# Substitutions in a minibinder against a DUF302 protein

The starting design is a 65-residue minibinder that lays two helices against a DUF302 domain-containing protein from Pseudomonadota. Nothing here was assayed: all structures and effects on binding are model predictions.

Target: MTHSDSRSVIELNSPFTFEKTVNRLSVAISNAGMKLFALIDHAANARDVGLSMPATVILIYGKAEGGTPVMLASPQSALDLPLHVLVREDIGGRTIVSFRDIVPTLEESGVPAALASRLEPAQNLLLKAIEP

Starting design: PATLESKRADLRRAVEDYAEDVGNTLAMAEKHGTDSGVQQRIYATLLRLARQNFERNVRRTLAAP

Structure prediction before any mutation:
């Protein structure tokens, strides 16, 4: 049985609060010359309809220079771009940062590994942004 | 146990952290602009989170035994 690790989720514990983590990731993204396309606040959306859930935000980010060559090589890869990262609080009050490794994810869509690897720096900066 | 001096230091740090977060959000808005509703809502959310973090730090500091 061949099994791609495309479903693997990278999870990191942030030493910062939920609020500070979102701000640090957002600043790091901007400083790297990328843009936030969207911020989705799932807990606020839940609250708007009378439901409660722990703090949970998706940041959708990137830049066209990185994503366009990938989508030209495989149009299906547009399902996975721009990049997104999850920030959430767990039951113990810890802040978790999660994302799918983009290289195996794009390889499932037929993107050559060498091309997909060009997006790795855009995920690596997230790790650096939450270092103390 | 927290002393008055340590509480004062922690509150000063909380103010400085908040000012830094606000400044970083302003720099982001200057770099990317504010001409879309999506961008305006992103910056508003980041500012709200900075305020919430500040309030949390103040409450924790004042509640310390």
């Amino acid at each position: 049985m061949t099994h791609s690790d495309s479903r693997s989720v990278i999870e990191l514990n942030s030493p910062f609060t939920f609020e500070k983590t979102v701000n640090r990731l957002s600043v790091a993204i901007s400083n790297a010359g990328m843009k936030l396309f969207a911020l989705i606040d799932h807990a606020a959306n839940a609250r708007d309809v009378g439901l409660s859930m722990p703090a949970t935000v998706i940041l959708i980010y990137g830049k066209a220079e990185g994503g366009t060559p990938v989508m030209l090589a495989s149009p299906q890869s547009a399902l996975d771009l721009p990049l997104h990262v999850l920030v959430r609080e767990d039951i113990g009050g810890r802040t978790i940062v999660s994302f799918r490794d983009i290289v195996p994810t794009l390889e499932e869509s037929g993107v050559p590994a060498a091309l997909a690897s060009r997006l790795e720096p855009a995920q690596n900066l997230l790790l650096k942004a939450i270092e103390p | 146990p927290a002393t008055l001096e340590s509480k004062r230091a922690d509150l000063r740090r909380a103010v400085e952290d908040y000012a830094e977060d606000v400044g970083n959000t302003l720099a982001m808005a200057e770099k990317h602009g504010t001409d879309s509703g999506v961008q305006q809502r992103i910056y508003a959310t980041l500012l709200r989170l900075a305020r919430q973090n500040f309030e949390r730090n103040v409450r924790r500091t004042l509640a310390a035994p």

Binder helix 1 follows the target helix from Lys20 to Ser30 and reaches the loop beyond. Helix 2 covers the target strand around Leu36 and Leu39, then meets target Glu19 and Val22. Each variant is built on the baseline, the best design so far, and compared with it. Substitutions always refer to the binder.

## 1. His32Trp

His32, in helix 1, hydrogen-bonds to target Ser30 and the Met34 backbone and rests against Lys35. Predicted affinity increases, and this variant becomes the baseline. Tryptophan keeps the Ser30 bond and packs along target Gly33, Met34 and Lys35. Its broader ring probably covers enough loop surface to outweigh the lost backbone bond.

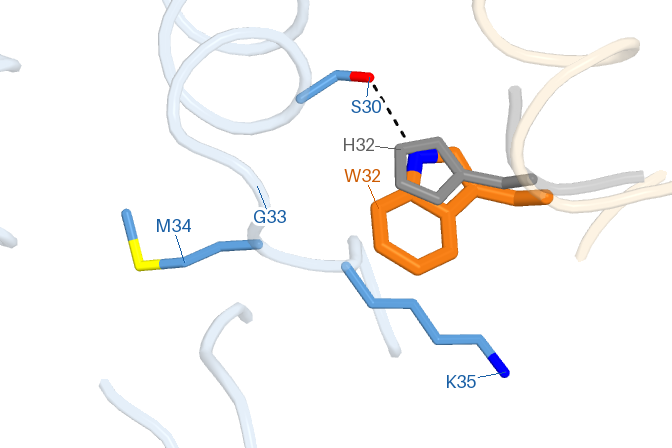
His32Trp beside target Ser30, Gly33, Met34 and Lys35, with the old side chain gray, the new one orange and target residues blue. The close-ups each come from a single predicted structure, whose polar contacts are dashed; the text counts only contacts that most of the models share.

## 2. Gln39Glu + Leu46Ser + Ala50Tyr

In helix 2, Gln39 hydrogen-bonds to the target Leu36 backbone, Leu46 contacts target Asn23 and Ser26, and Ala50 grazes Asn23. The combination is predicted to be very harmful. Tyr50 engages target Glu19 and Asn23, but Glu39 and Ser46 make little contact, and binder Arg56 loses its salt bridge to Glu19. Removing a hydrogen-bond donor and a nonpolar side chain may both contribute.

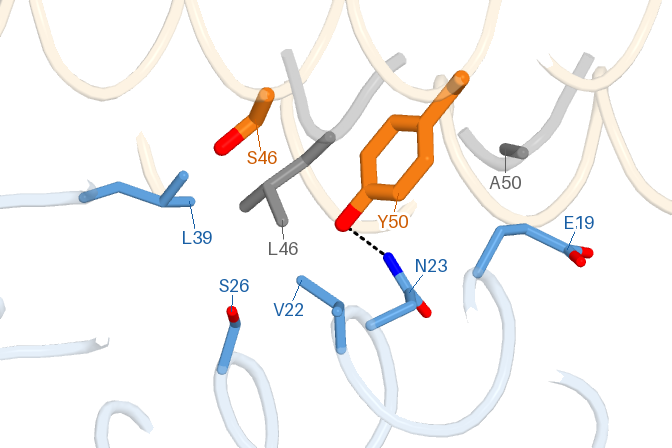
Leu46Ser and Ala50Tyr near target Glu19, Val22, Asn23, Ser26 and Leu39.

## 3. Glu30Ala

Glu30, in helix 1, has no lasting contact with the target. The substitution is predicted to be harmless but offers no gain, so the baseline stands. Alanine likewise stays clear of the interface.

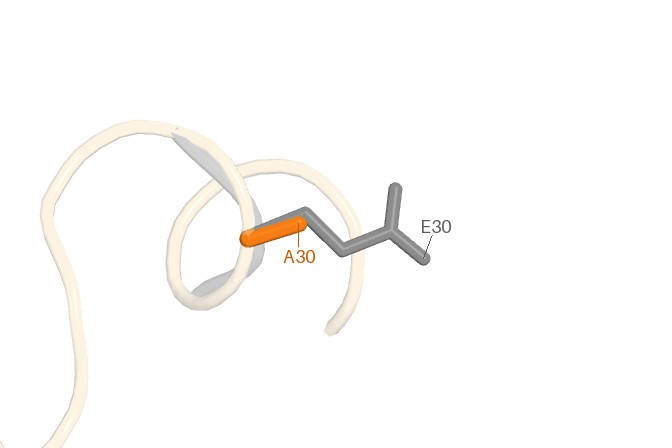
Glu30Ala, with no target residue near enough to show.

## 4. Thr25Val + Met28Ile + Asp35Gly

Thr25 brushes target Asn23, Met28 lies against target Ser26, Val27 and Ser30, and Asp35 sits in the binder's loop without a partner. Together these changes are predicted to be helpful, and all are carried forward. The new residues keep the same contacts, while binder Asn24 and the Asp21 backbone gain hydrogen bonds to target Asn23, which Leu46 releases. Helix 1 may be better seated, though no single substitution can be credited.

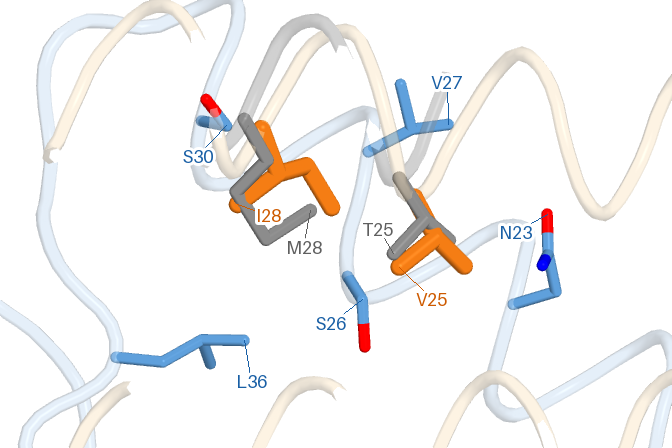
Met28Ile and Thr25Val facing target Asn23, Ser26, Val27, Ser30 and Leu36.

## 5. Asn24Phe

Asn24, in helix 1, now hydrogen-bonds to target Asn23 and touches Val27. Predicted affinity decreases sharply. Phenylalanine still meets Val27, but Asn23 loses its bonds to both this side chain and the binder backbone at position 21. The site seems to suit a compact polar group better than a bulky ring.

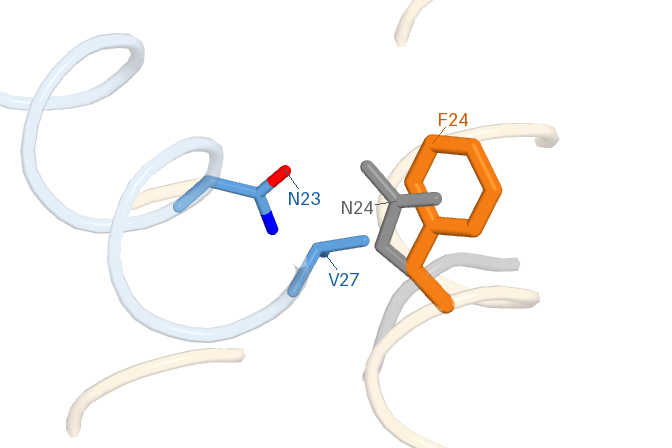
Asn24Phe next to target Asn23 and Val27.

## 6. Leu49Ile + Gln52Asn + Arg56Tyr

In helix 2, Leu49 nestles against target Phe18, Glu19 and Val22, while Gln52 hydrogen-bonds to Glu19 and Arg56 forms a salt bridge with it. A large decrease in predicted affinity follows. Ile49 retains only Glu19, and Asn52 and Tyr56 disengage. Shorter reach and lost positive charge probably leave this acidic residue poorly partnered.

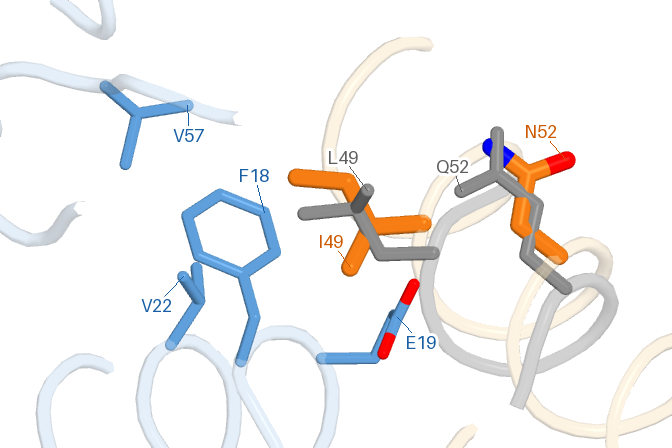
Leu49Ile and Gln52Asn near target Phe18, Glu19, Val22 and Val57.

## 7. Asn24His + Leu46Gly + Leu49Gln

Asn24 bonds to target Asn23, Leu46 touches target Ser26 and Leu39, and Leu49 covers target Phe18 and Val22. This set is predicted to be severely harmful. No reliable binding arrangement emerges, so new contacts cannot be read. Losing both leucines plausibly strips away nonpolar packing, and glycine may also weaken helix 2.

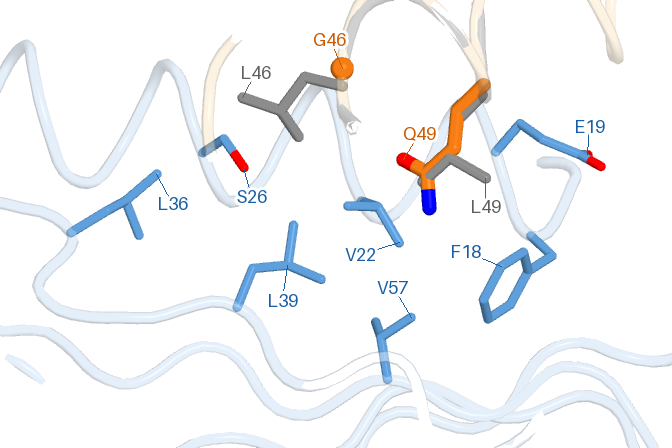
Leu49Gln and Leu46Gly, overlaid on the baseline pose, near target Phe18, Val22, Ser26 and Leu39.

## 8. Asp21Leu

Asp21, in helix 1, forms a salt bridge with target Lys20 and a backbone hydrogen bond to Asn23. Predicted affinity is essentially unchanged, and the baseline is retained. Leucine lies against both residues and preserves the backbone bond, suggesting that the salt bridge is dispensable.

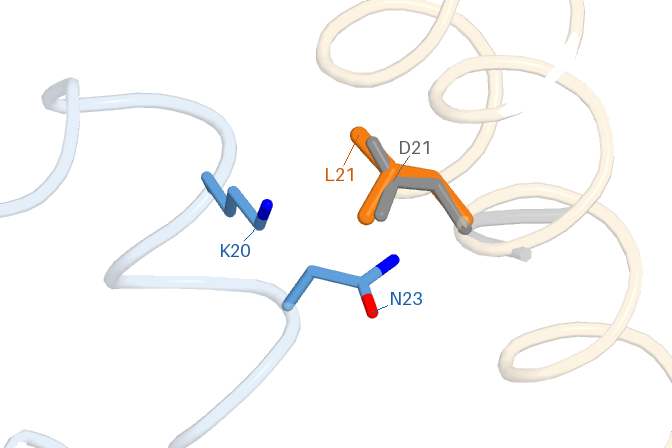
Asp21Leu beside target Lys20 and Asn23.

## 9. Asp21Leu + Glu30Ala + Ile42Met + Arg60Glu

Asp21 pairs with target Lys20, and Ile42, in helix 2, rests on target Leu36 and Ala38. Glu30 and Arg60 have no steady partners. Predicted affinity increases, making this the new baseline. Met42 extends to target Leu39, while binder Ile28 gains target Leu36 and binder Val38 gains target Ala38. Gln39 loses its backbone bond to the target. Fuller packing on the strand is a likely explanation, since the first two substitutions were neutral alone, but Ile42Met is not separated from Arg60Glu or from combined effects.

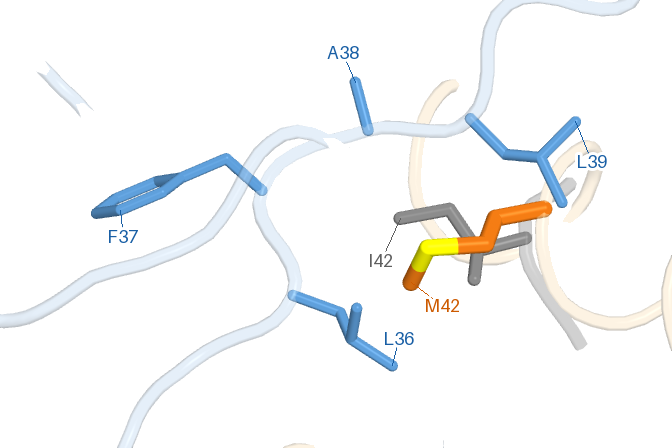
Ile42Met against target Leu36, Phe37, Ala38 and Leu39.

## 10. Asp17Glu + Leu21Asn + Val25Leu + Lys31Arg

Along helix 1, Asp17 grazes target Lys20, Leu21 bonds to target Asn23 through its backbone, Val25 brushes Asn23, and Lys31 bonds to the target Ser30 backbone. The variant is predicted to be very harmful. Glu17 gains a salt bridge to Lys20 and Arg31 keeps the Ser30 bond, but Asn21 disengages and binder Asn24 loses its bond to Asn23. The new charge pair apparently cannot compensate for disruption around Asn23.

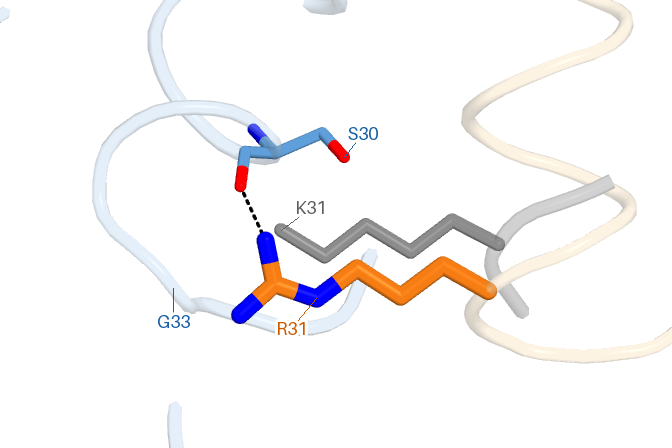
Lys31Arg near target Ser30 and Gly33.

## 11. Ile28Leu + Leu46Ile + Leu49Lys + Gln52Arg

Ile28 bridges the target helix and Leu36, Leu46 touches target Leu39, and Leu49 and Gln52 meet target Glu19. Predicted affinity decreases steeply, and the model cannot place the binder with confidence. Although positive charges might complement Glu19, lysine at 49 probably suits the adjacent target Phe18 and Val22 poorly.

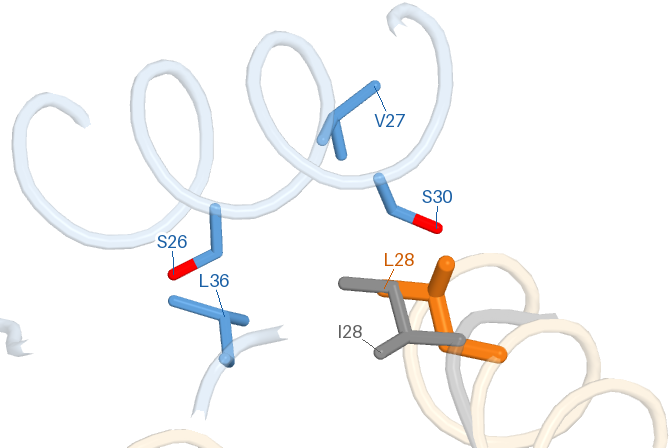
Ile28Leu, overlaid on the baseline pose, near target Ser26, Val27, Ser30 and Leu36.

## 12. Ile28Met + Leu46Ile + Leu49Gln + Asn53Ser

Ile28, Leu46 and Leu49 supply nonpolar packing across both helices, and Asn53 hydrogen-bonds to target Thr17. Replacing them is predicted to be highly harmful, leaving the binding mode uncertain. Methionine served at 28 in earlier baselines, so suspicion falls more on helix 2, where position 49 turns polar and position 53 shortens.

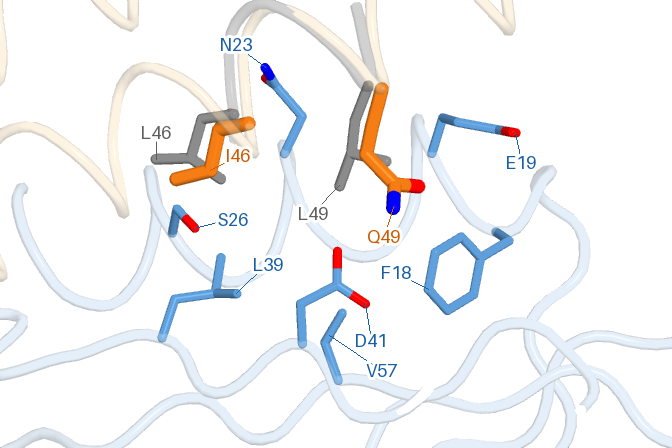
Leu49Gln and Leu46Ile, overlaid on the baseline pose, near target Phe18, Glu19, Ser26 and Leu39.

## 13. Leu49Phe

Leu49 occupies the patch formed by target Phe18, Glu19 and Val22. The exchange is predicted to be harmless, with no clear benefit, so leucine stays. Phenylalanine keeps these contacts and adds target Val57. The patch appears to accept a larger hydrophobic group without rewarding it.

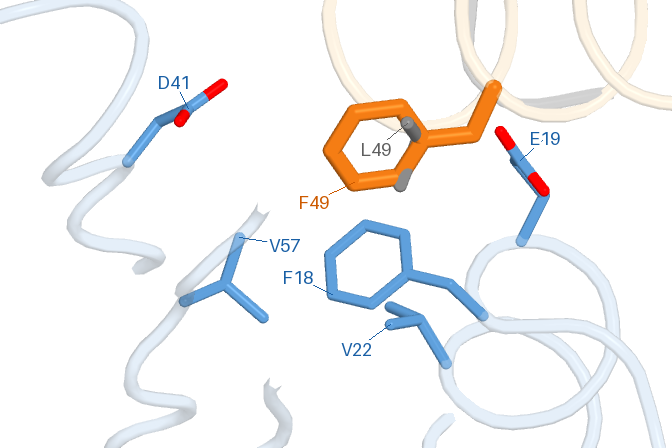
Leu49Phe among target Phe18, Glu19, Val22 and Val57.

## 14. Asp17Trp + Leu21Trp + Leu46Ile + Leu49Tyr

Asp17 and Leu21 lie by target Lys20 and Asn23, respectively, while Leu46 meets target Leu39 and Leu49 meets target Phe18 and Val22. There is a large decrease in predicted affinity, with no dependable pose. The tryptophans may crowd the target helix, but isoleucine's branching or tyrosine's hydroxyl could also be responsible.

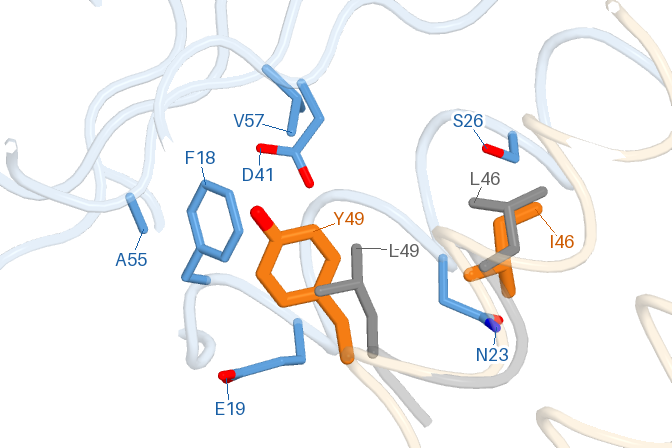
Leu49Tyr and Leu46Ile, overlaid on the baseline pose, near target Phe18, Glu19, Asn23 and Val57.

## 15. Leu21Asp + Trp32His + Val38Pro

Leu21 contacts target Asn23, Trp32 spans target Ser30 and the following loop, and Val38 touches target Ala38. These changes are predicted to be strongly harmful. Asp21 restores the salt bridge to target Lys20, but His32 retains only target Lys35, and Pro38 merely skims target Phe37. Reduced loop coverage fits the result of variant 1, and proline may additionally distort helix 2.

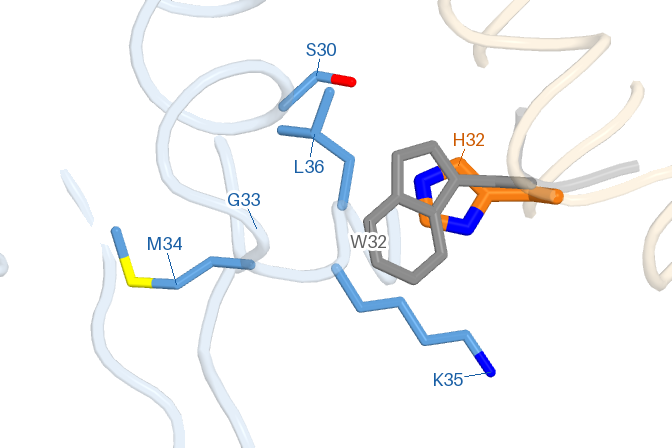
Trp32His beside target Ser30, Gly33, Met34, Lys35 and Leu36.

## 16. Ile28Val + Leu46Ile + Gln52Tyr + Arg56Trp

Ile28 and Leu46 reach target Leu36 and Leu39, respectively, while Gln52 and Arg56 partner target Glu19. Predicted affinity decreases greatly, and no trustworthy complex is obtained. The aromatic replacements remove an amide and a positive charge that suited Glu19. Leu46Ile is also suspect, since every variant containing it lacks a reliable pose, but it never appears alone.

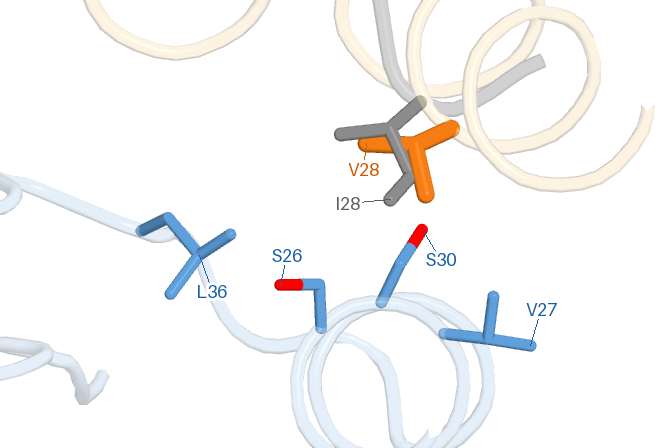
Ile28Val, overlaid on the baseline pose, near target Ser26, Val27, Ser30 and Leu36.

## What this target favors

Variant 9 is the best design overall, with a confidently modelled interface and much higher predicted affinity than the start. It carries Asp21Leu + Thr25Val + Met28Ile + Glu30Ala + His32Trp + Asp35Gly + Ile42Met + Arg60Glu.

Final design: PATLESKRADLRRAVEDYAELVGNVLAIAAKWGTGSGVQQRMYATLLRLARQNFERNVRETLAAP

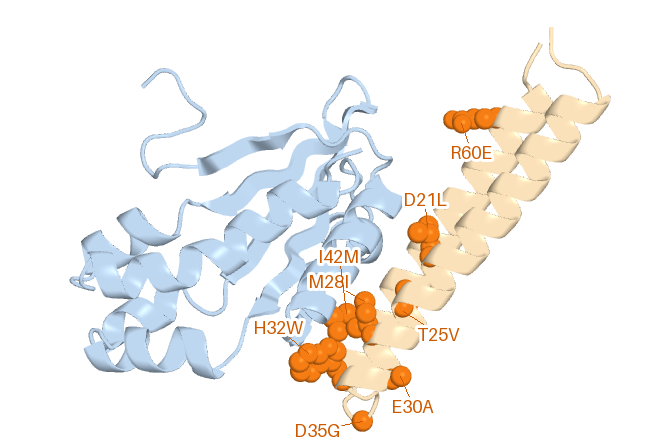
The final complex, with the target pale blue, the binder pale orange and side chains changed from the start as orange spheres.

On binder helix 1, the predictions favor tryptophan at 32 over the target's Gly33–Lys35 stretch and a compact polar asparagine at 24 beside target Asn23. Single substitutions support both choices. Position 21 accepts aspartate or leucine, and a salt bridge to target Lys20 appears optional.

The best model covers target Val27 and the Leu36–Leu39 strand with nonpolar Ile28, Val38, Met42 and Leu46. Position 49 accepts leucine or phenylalanine against target Phe18 and Val22. Around this core, Gln52 and Arg56 complement target Glu19, Asn53 bonds to target Thr17, and Arg48 pairs with target Asp41.

The predictions discourage phenylalanine at 24. With less certainty, because the changes came in groups, they also discourage replacing Leu46, making position 49 polar, putting proline at 38, or exchanging the partners of target Glu19 for shorter or aromatic side chains.